Student: The target is a DNA-binding response regulator from Actinomycetes.
Target sequence: MRVLVVGGGAESVAPLIRRLRAHGYDTVHVDTGARALAAYRGTDLVLLDLQLPDIGGLEVCRGIRSTDDVPVIAFAAPDAEHTRVLALRAGADDCMDKPYRLPELMARIDAVMRRSRPCPKDEFPTVSYGPLRIDVISREVRLHGRPIALTRKEFDLLYRLALHRGEVVSRQRLMAEIWGDPLNHPAGRQATRTIDTHVSKLRGKLGVNSWIETVRGVGFRLGHD
Starting binder: SRRAERQLRFVKSALETLARAFKYGYDEDDVDFILEFAADVDEELGREARRIYEAARRSGDPEEFKRELDRLVERFERRLAQ

Folding the sequences together gives this model.
């Protein structure tokens, strides 16, 4: 398993790199956003400092997500917590404030890696909902036979709503099921902004707003064309 | 004061992010979030930042936008010193 560590000085990231290697990860460290964009392909995890000297960590996260679904954990500076929300909205899997504790980071890596691994294909059915077809094994979606390209988070959102067809799923439940334990993620307003951003993107990709119904004060449910 | 110093750091960080959002073309929802974050620190600052952003959209000059934001930080800093 290969991990790209982006940002920080070599001395400051050395303990992290040693801990990752002790857990069997191959590690590559780059100190700029430009080098991160050249190096992320073929890696299994990106650890991304949002404060970079050249193009910035948010631009790196957005660049990675434009072409790849590799897991990303971002690190925000103490005075820049708004960038944590922006990173999650851009599709980062997790974000921590600096300074972080190494044991906690390792636990978050484990959680992110468990969620991002596909299951054996013979354990999951294809889910059908009218003209919508969701293949859980391949993580492919078709609407009226046309393929729809979704990110991991958008796919998970659609799939969770399809599993609960006819039911309204709260923002808090969606946040927990897709981004993990709410104790380790933003709550309240930040969770609302993250879920609403992904719902908006998913609606756009599905082509009509009626595919995802908002139930004011309660949450979301899968609808119809 | 310590509160004023913290507010200034948050404002500088938010407006730097806004300058990057303009330069790299973030979508309007992300721009609105950054402006709301600035307004949460100081309501007048948020209004001024939005006005400067809307004017910059018409001109399209990232360097002038950054200069206007730097001036806004200076005005905010002077206000905190009162």
């Amino acid at each position: 398993m290969r991990v790209l560590v982006v940002g920080g000085g070599a001395e400051s990231v050395a303990p992290l790199i040693r801990r990752l290697r002790a857990h069997g990860y191959d590690t590559v460290h780059v100190d700029t956003g430009a080098r991160a964009l050249a190096a992320y392909r073929g890696t299994d995890l990106v650890l991304l400092d949002l404060q970079l000297p050249d193009i910035g960590g948010l631009e790196v996260c957005r660049g990675i997500r434009s072409t790849d679904d590799v897991p990303v954990i971002a690190f925000a500076a103490p005075d820049a917590e708004h960038t944590r929300v922006l990173a999650l909205r851009a599709g980062a899997d997790d974000c921590m404030d600096k300074p972080y504790r190494l044991p906690e980071l390792m636990a978050r890596i484990d959680a992110v890696m468990r969620r991002s691994r596909p299951c054996p294909k013979d354990e999951f059915p294809t889910v059908s909902y009218g003209p919508l077809r969701i293949d859980v094994i391949s993580r492919e979606v078709r609407l009226h036979g046309r393929p729809i390209a979704l990110t991991r988070k958008e796919f998970d959102l659609l799939y969770r709503l399809a599993l609960h067809r006819g039911e309204v799923v709260s923002r808090q439940r969606l946040m927990a099921e897709i981004w993990g334990d709410p104790l380790n993620h933003p709550a309240g307003r930040q969770a609302t902004r993250t879920i609403d951003t992904h719902v908006s993107k998913l609606r756009g990709k599905l082509g009509v707003n009626s595919w995802i119904e908002t139930v004011r004060g309660v949450g979301f449910r899968l609808g119809h064309d | 004061s310590r509160r004023a110093e913290r507010q200034l750091r948050f404002v500088k960080s938010a407006l730097e992010t806004l300058a990057r959002a303009f330069k790299y073309g973030y979508d309007e929802d992300d721009v609105d979030f950054i402006l709301e974050f600035a307004a949460d620190v100081d309501e007048e600052l948020g209004r001024e930042a939005r006005r400067i952003y809307e004017a910059a959209r018409r001109s399209g000059d990232p360097e002038e936008f950054k200069r206007e934001l730097d001036r806004l930080v200076e005005r905010f800093e002077r206000r905190l010193a009162q």

Tutor: All structures and binding outcomes here are computed, not measured.

Student: The binder's Phe33, in its second helix, rests against the target's His82, Val85, Leu86 and Arg193. How does predicted affinity respond to changing phenylalanine 33 to isoleucine?

Tutor: It rises, and this mutant becomes the running best. Ile33 leaves His82, keeps the other partners and reaches the target's Arg89. A compact, branched side chain may suit this patch better than a ring, though neighboring contacts shift too, including a new salt bridge from the binder's Asp27 to Arg89.

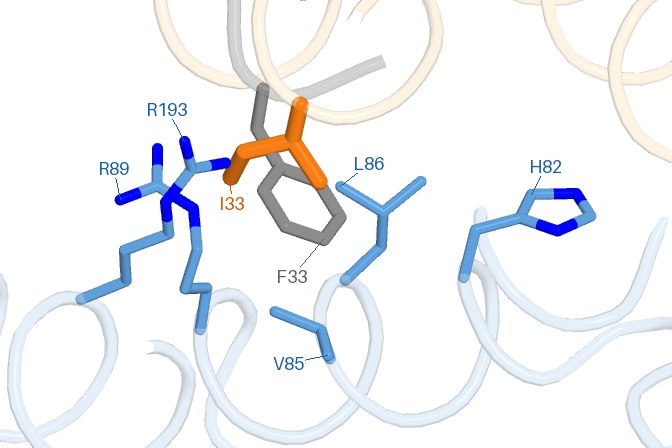
Phenylalanine 33 to isoleucine, with the old side chain gray, the new one orange and the target's His82, Val85, Leu86, Arg89 and Arg193 blue. Throughout, dashed lines are the polar contacts of just the one model drawn; the discussion ignores those that don't recur across predictions.

Student: Thr17, in the binder's first helix, lies against the target's His82 and hydrogen-bonds to it. Would you keep or drop threonine 17 to serine?

Tutor: Drop it; predicted binding suffers badly, and no reliable bound arrangement emerges. Serine retains the hydroxyl, so the missing methyl group probably matters, for packing or for orienting the hydrogen bond.

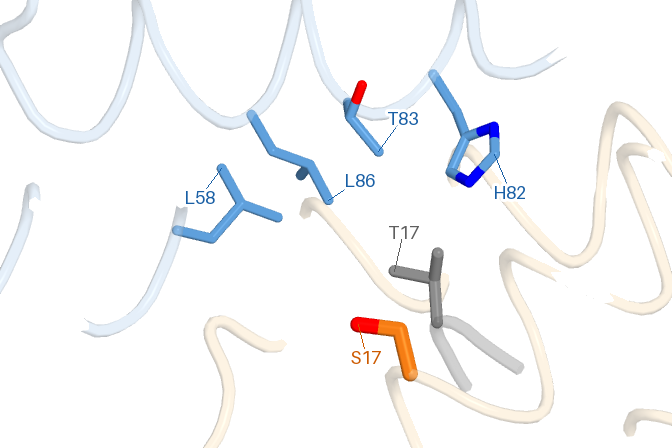
Threonine 17 to serine, overlaid on the earlier pose beside the target's Leu58, His82, Thr83 and Leu86.

Student: The binder's loop residue Tyr26 contacts the target's Leu58, Glu59 and Arg62, hydrogen-bonding to Glu59. What does tyrosine 26 to glutamate do?

Tutor: It severely erodes predicted binding, leaving the placement uncertain. Glutamate gives up both the ring and its hydroxyl, and would probably put negative charge near Glu59.

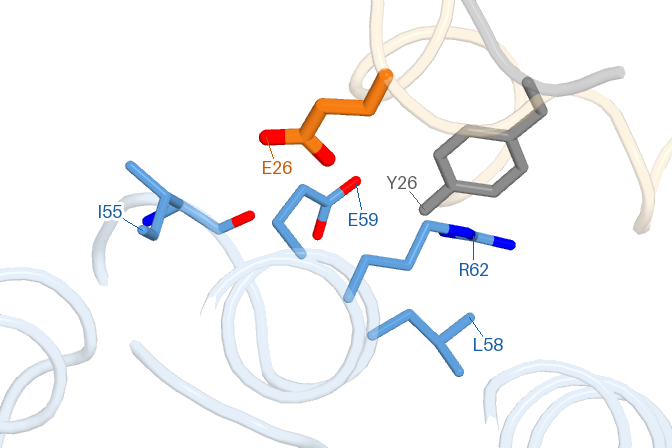
Tyrosine 26 to glutamate, superimposed on the earlier pose with the target's Ile55, Leu58, Glu59 and Arg62.

Student: The binder's Tyr24, in the first helix, leans on the target's Ile55 and Glu59. Would tyrosine 24 to asparagine improve on the running best?

Tutor: No, it is a large predicted setback, without a dependable pose. Small, polar asparagine presumably cannot cover the surface that the ring does.

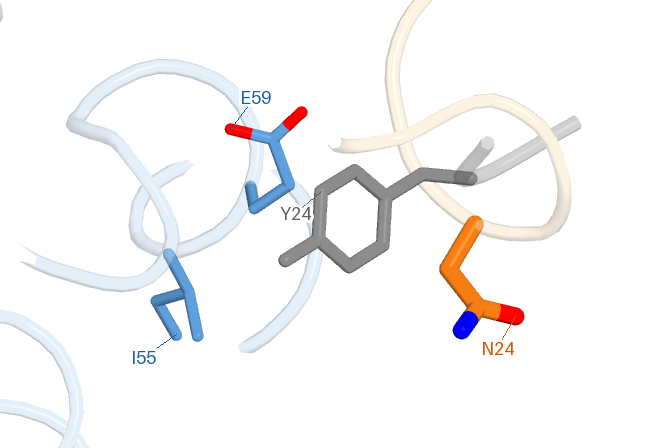
Tyrosine 24 to asparagine, laid over the earlier pose near the target's Ile55 and Glu59.

Student: Glu36, in the binder's second helix, forms salt bridges with the target's Arg189 and Arg193. Does glutamate 36 to methionine make the association less stable?

Tutor: No, predicted stability is about the same, so the running best stands. Met36 only grazes Arg193, and the binder's Asp40 also loses its bridge to Arg189, while its Arg20 regains one to the target's Glu59. The lost pairs may be too exposed to water to contribute much, or the gain may offset them.

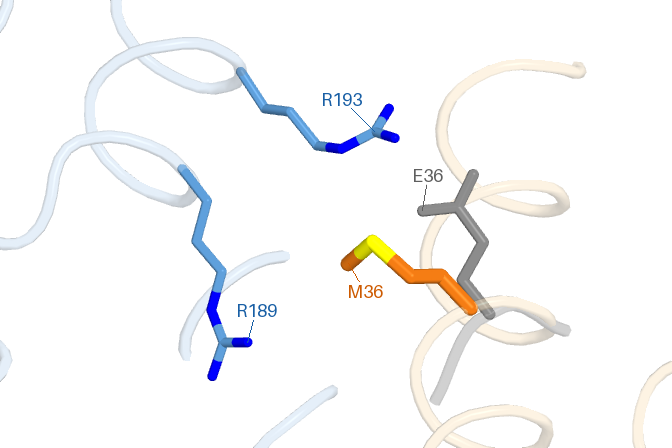
Glutamate 36 to methionine, with the target's Arg189 and Arg193.

Student: In the same helix, Asp30 bridges to the target's Arg62 and Arg89 and touches its Leu86. True or false: aspartate 30 to asparagine costs binding.

Tutor: True, much predicted binding is lost, and the mutant has no convincing pose. Asparagine is nearly the same size but neutral, suggesting that negative charge matters between these arginines.

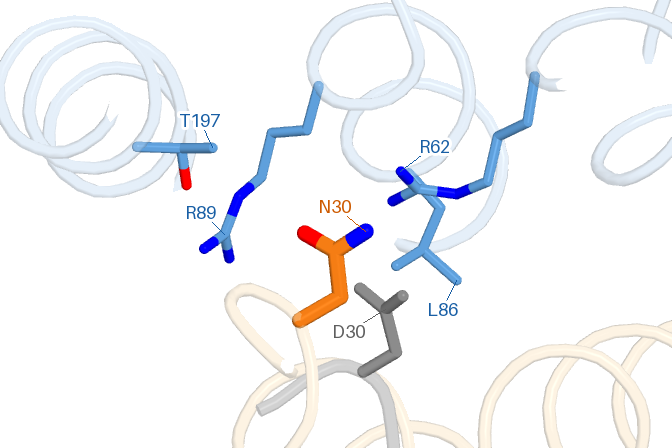
Aspartate 30 to asparagine, with the target's Arg62, Leu86, Arg89 and Thr197.

Student: The binder's Ile34, a turn further along, sits against the target's Leu86. Describe the change in predicted affinity from isoleucine 34 to leucine.

Tutor: It falls, so Ile34 stays. Leu34 still meets Leu86 and adds the target's His82, which also gains a hydrogen bond from the binder's Ser13. The binder's Tyr24 slips off the target's Ile55, but these contacts don't readily explain the decline. Isoleucine's branching may simply fit better.

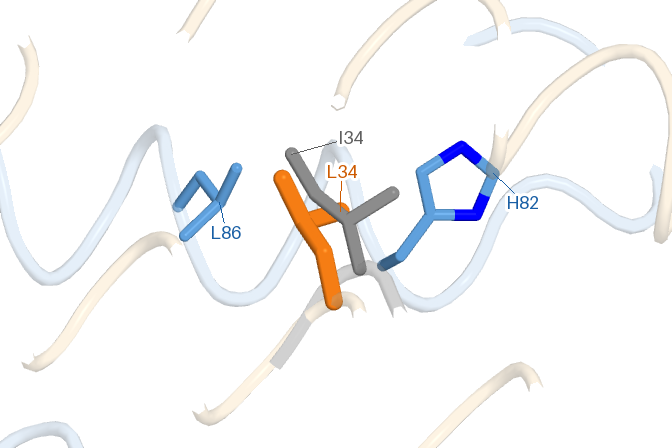
Isoleucine 34 to leucine, beside the target's His82 and Leu86.

Student: Back to the binder's Asp30, which meets the target's Arg62, Leu86 and Arg89. Keep or drop aspartate 30 to glutamine?

Tutor: Drop it; predicted binding suffers greatly, again with no trustworthy pose. Both the shorter and the longer neutral amide fare poorly, strengthening the inference that this position needs its charge.

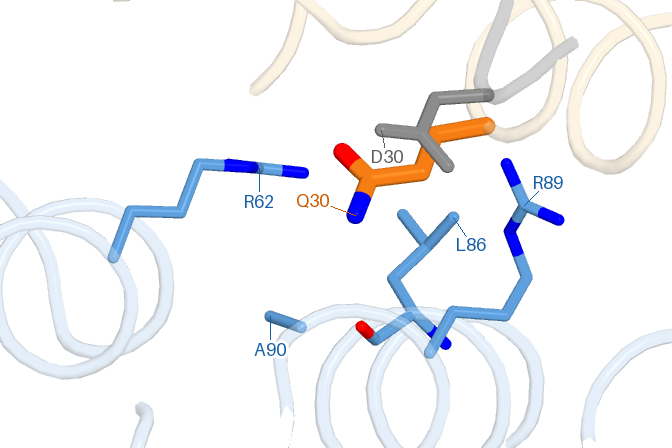
Aspartate 30 to glutamine, overlaid on the earlier pose with the target's Arg62, Leu86, Arg89 and Ala90.

Student: Arg9, in the binder's first helix, lies against Asp79 in a target loop and forms a salt bridge with it. How does arginine 9 to glutamate change binding?

Tutor: It erodes predicted binding, and Arg9 is retained. Glu9 puts a negative charge close to Asp79, probably turning attraction into repulsion.

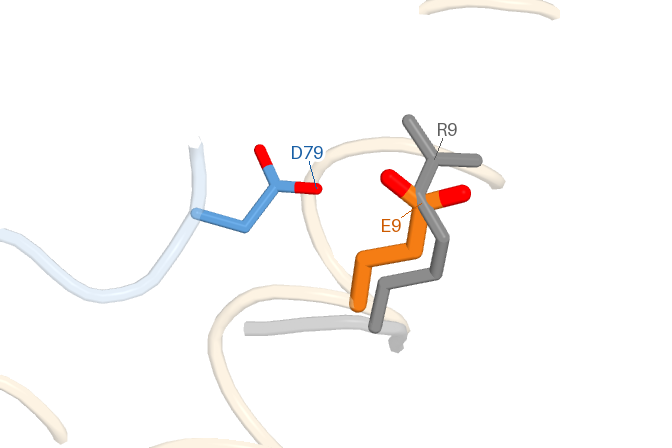
Arginine 9 to glutamate, near the target's Asp79.

Student: The binder's Tyr26 still touches the target's Leu58, Glu59 and Arg62, with its hydrogen bond to Glu59. Would swapping in tyrosine 26 to phenylalanine be an improvement?

Tutor: No, the prediction is a major setback. Phe26 contacts the same residues but cannot make the hydrogen bond. Since only the hydroxyl is removed, that bond looks important, and its loss could help explain the glutamate mutant too.

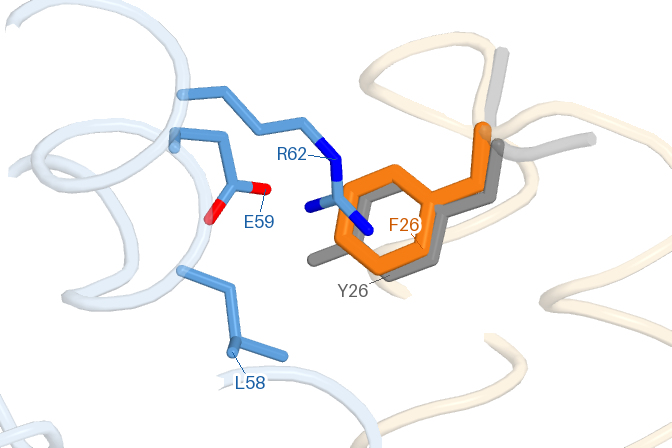
Tyrosine 26 to phenylalanine, with the target's Leu58, Glu59 and Arg62.

Student: Asp29, early in the binder's second helix, only brushes the target's Arg89. Does aspartate 29 to glutamate destabilize the association?

Tutor: No, the modelled association becomes more stable, giving a new running best. Glu29 lies along Arg89 and forms a salt bridge with it. The extra methylene apparently brings the same charge within reach. Meanwhile the binder's Tyr24 leaves the target's Ile55, so that particular contact seems dispensable.

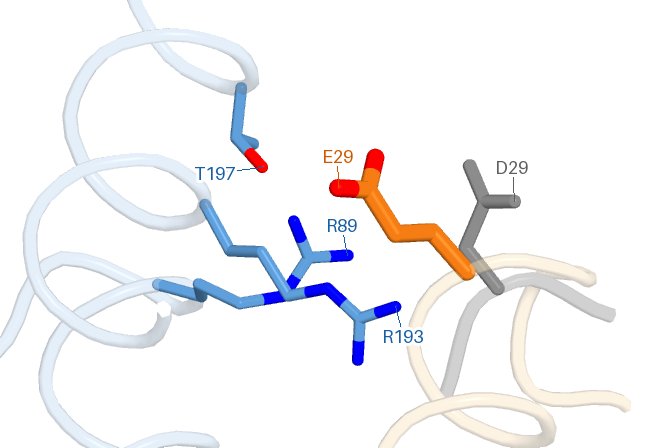
Aspartate 29 to glutamate, with the target's Arg89, Arg193 and Thr197.

Student: Phe10, in the binder's first helix, rests on the target's Asp79. True or false: phenylalanine 10 to lysine would cost some binding.

Tutor: False; it gains predicted binding and joins Ile33 and Glu29 in the running best. Lys10 still touches Asp79 and adds a salt bridge to the target's Glu81, although the binder's Arg9 packs less against Asp79. A long, positive side chain plausibly suits this acidic patch better than a hydrophobic ring.

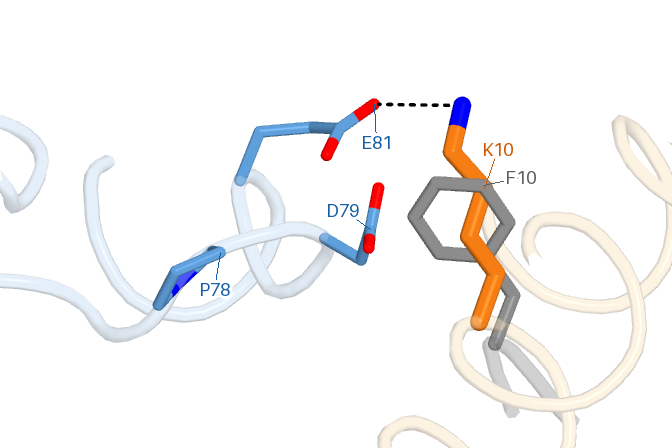
Phenylalanine 10 to lysine, with the target's Pro78, Asp79 and Glu81.

Student: The binder's nearby Ser13 skims the target's Asp79, Ala80 and His82. What happens to predicted affinity with serine 13 to alanine?

Tutor: It holds steady, and the replacement is not carried forward. Ala13 settles against Ala80, and the binder's Tyr26 regains contact with the target's Leu58. Serine's hydroxyl seems to contribute little here.

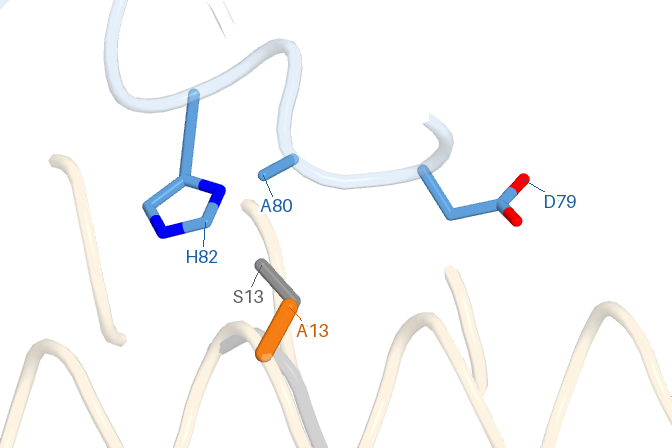
Serine 13 to alanine, with the target's Asp79, Ala80 and His82.

Student: Arg6, in the same binder helix, packs against the target's Asp79. Would you keep or drop arginine 6 to glutamine?

Tutor: Either way; predicted binding hardly shifts, and Arg6 stays. Gln6 hydrogen-bonds to Asp79, perhaps making up for the arginine's contact, so positive charge appears optional at this position.

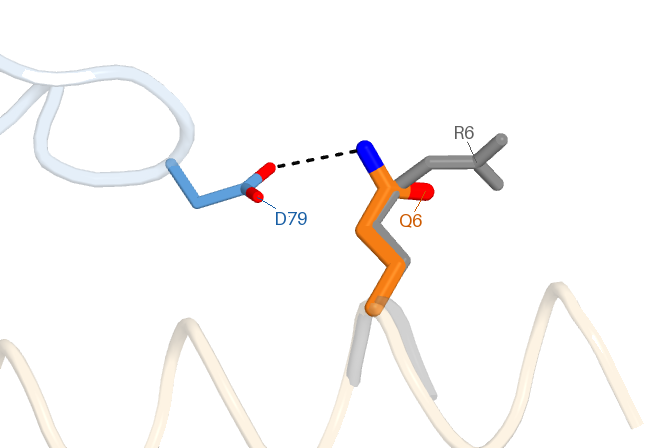
Arginine 6 to glutamine, beside the target's Asp79.

Student: The binder's Lys10 touches the target's Asp79 and bridges to its Glu81. Explain how lysine 10 to asparagine changes binding.

Tutor: It erodes predicted binding, so lysine remains. Asn10 loses the bridge and scarcely reaches Asp79. Lysine outperforms both phenylalanine and asparagine, which suggests that charge and reach count for more than polarity alone.

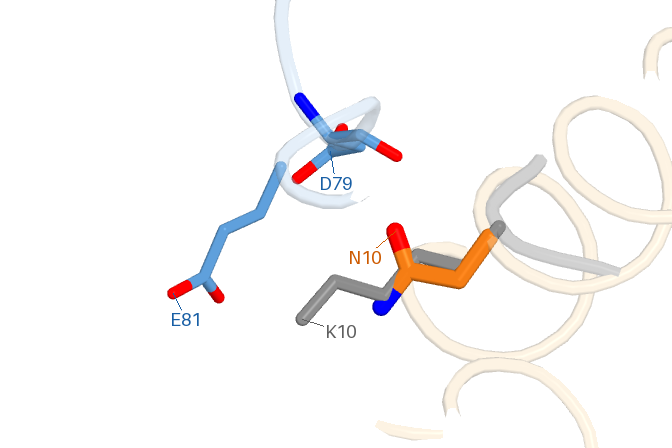
Lysine 10 to asparagine, with the target's Asp79 and Glu81.

Student: Which design is best overall?

Tutor: The one combining phenylalanine 33 to isoleucine, aspartate 29 to glutamate and phenylalanine 10 to lysine. Its predicted binding is far better than the starting binder's, and its interface is modelled with confidence.
Final binder: SRRAERQLRKVKSALETLARAFKYGYDEEDVDIILEFAADVDEELGREARRIYEAARRSGDPEEFKRELDRLVERFERRLAQ

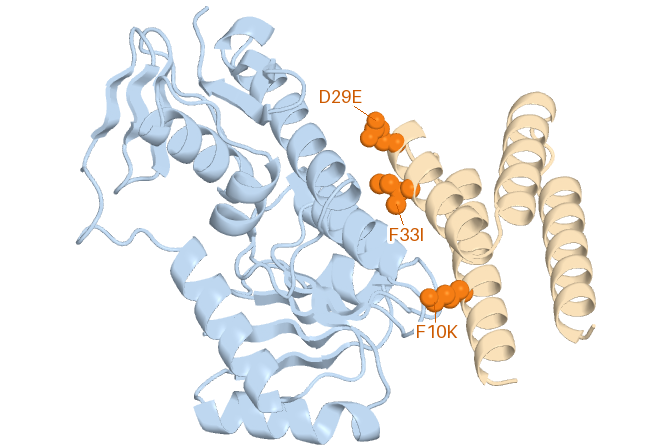
The whole final complex, with the target pale blue, the binder pale orange and the side chains that differ from the start as orange spheres.

Student: So what does this target want from a binder?

Tutor: The predictions favor a hydrophobic center with matched charges around it. On the binder, that means branched Ile33 and Ile34 against the target's Leu86 patch, Thr17 at its His82, and Tyr24 and Tyr26 at its Glu59, with Tyr26 donating a hydrogen bond. The target's Arg62 and Arg89 call for negative Asp30, with the longer Glu29 also reaching Arg89. Its acidic Asp79 and Glu81 call for positive Arg9 and Lys10. Binder positions 6, 13 and 36 tolerate the replacements tried.

The predictions argue against neutralizing the binder's Asp30, placing an acid at 9 or shortening positions 10 and 24 to asparagine. They also disfavor some seemingly conservative replacements: serine at 17, phenylalanine at 26 and leucine at 34.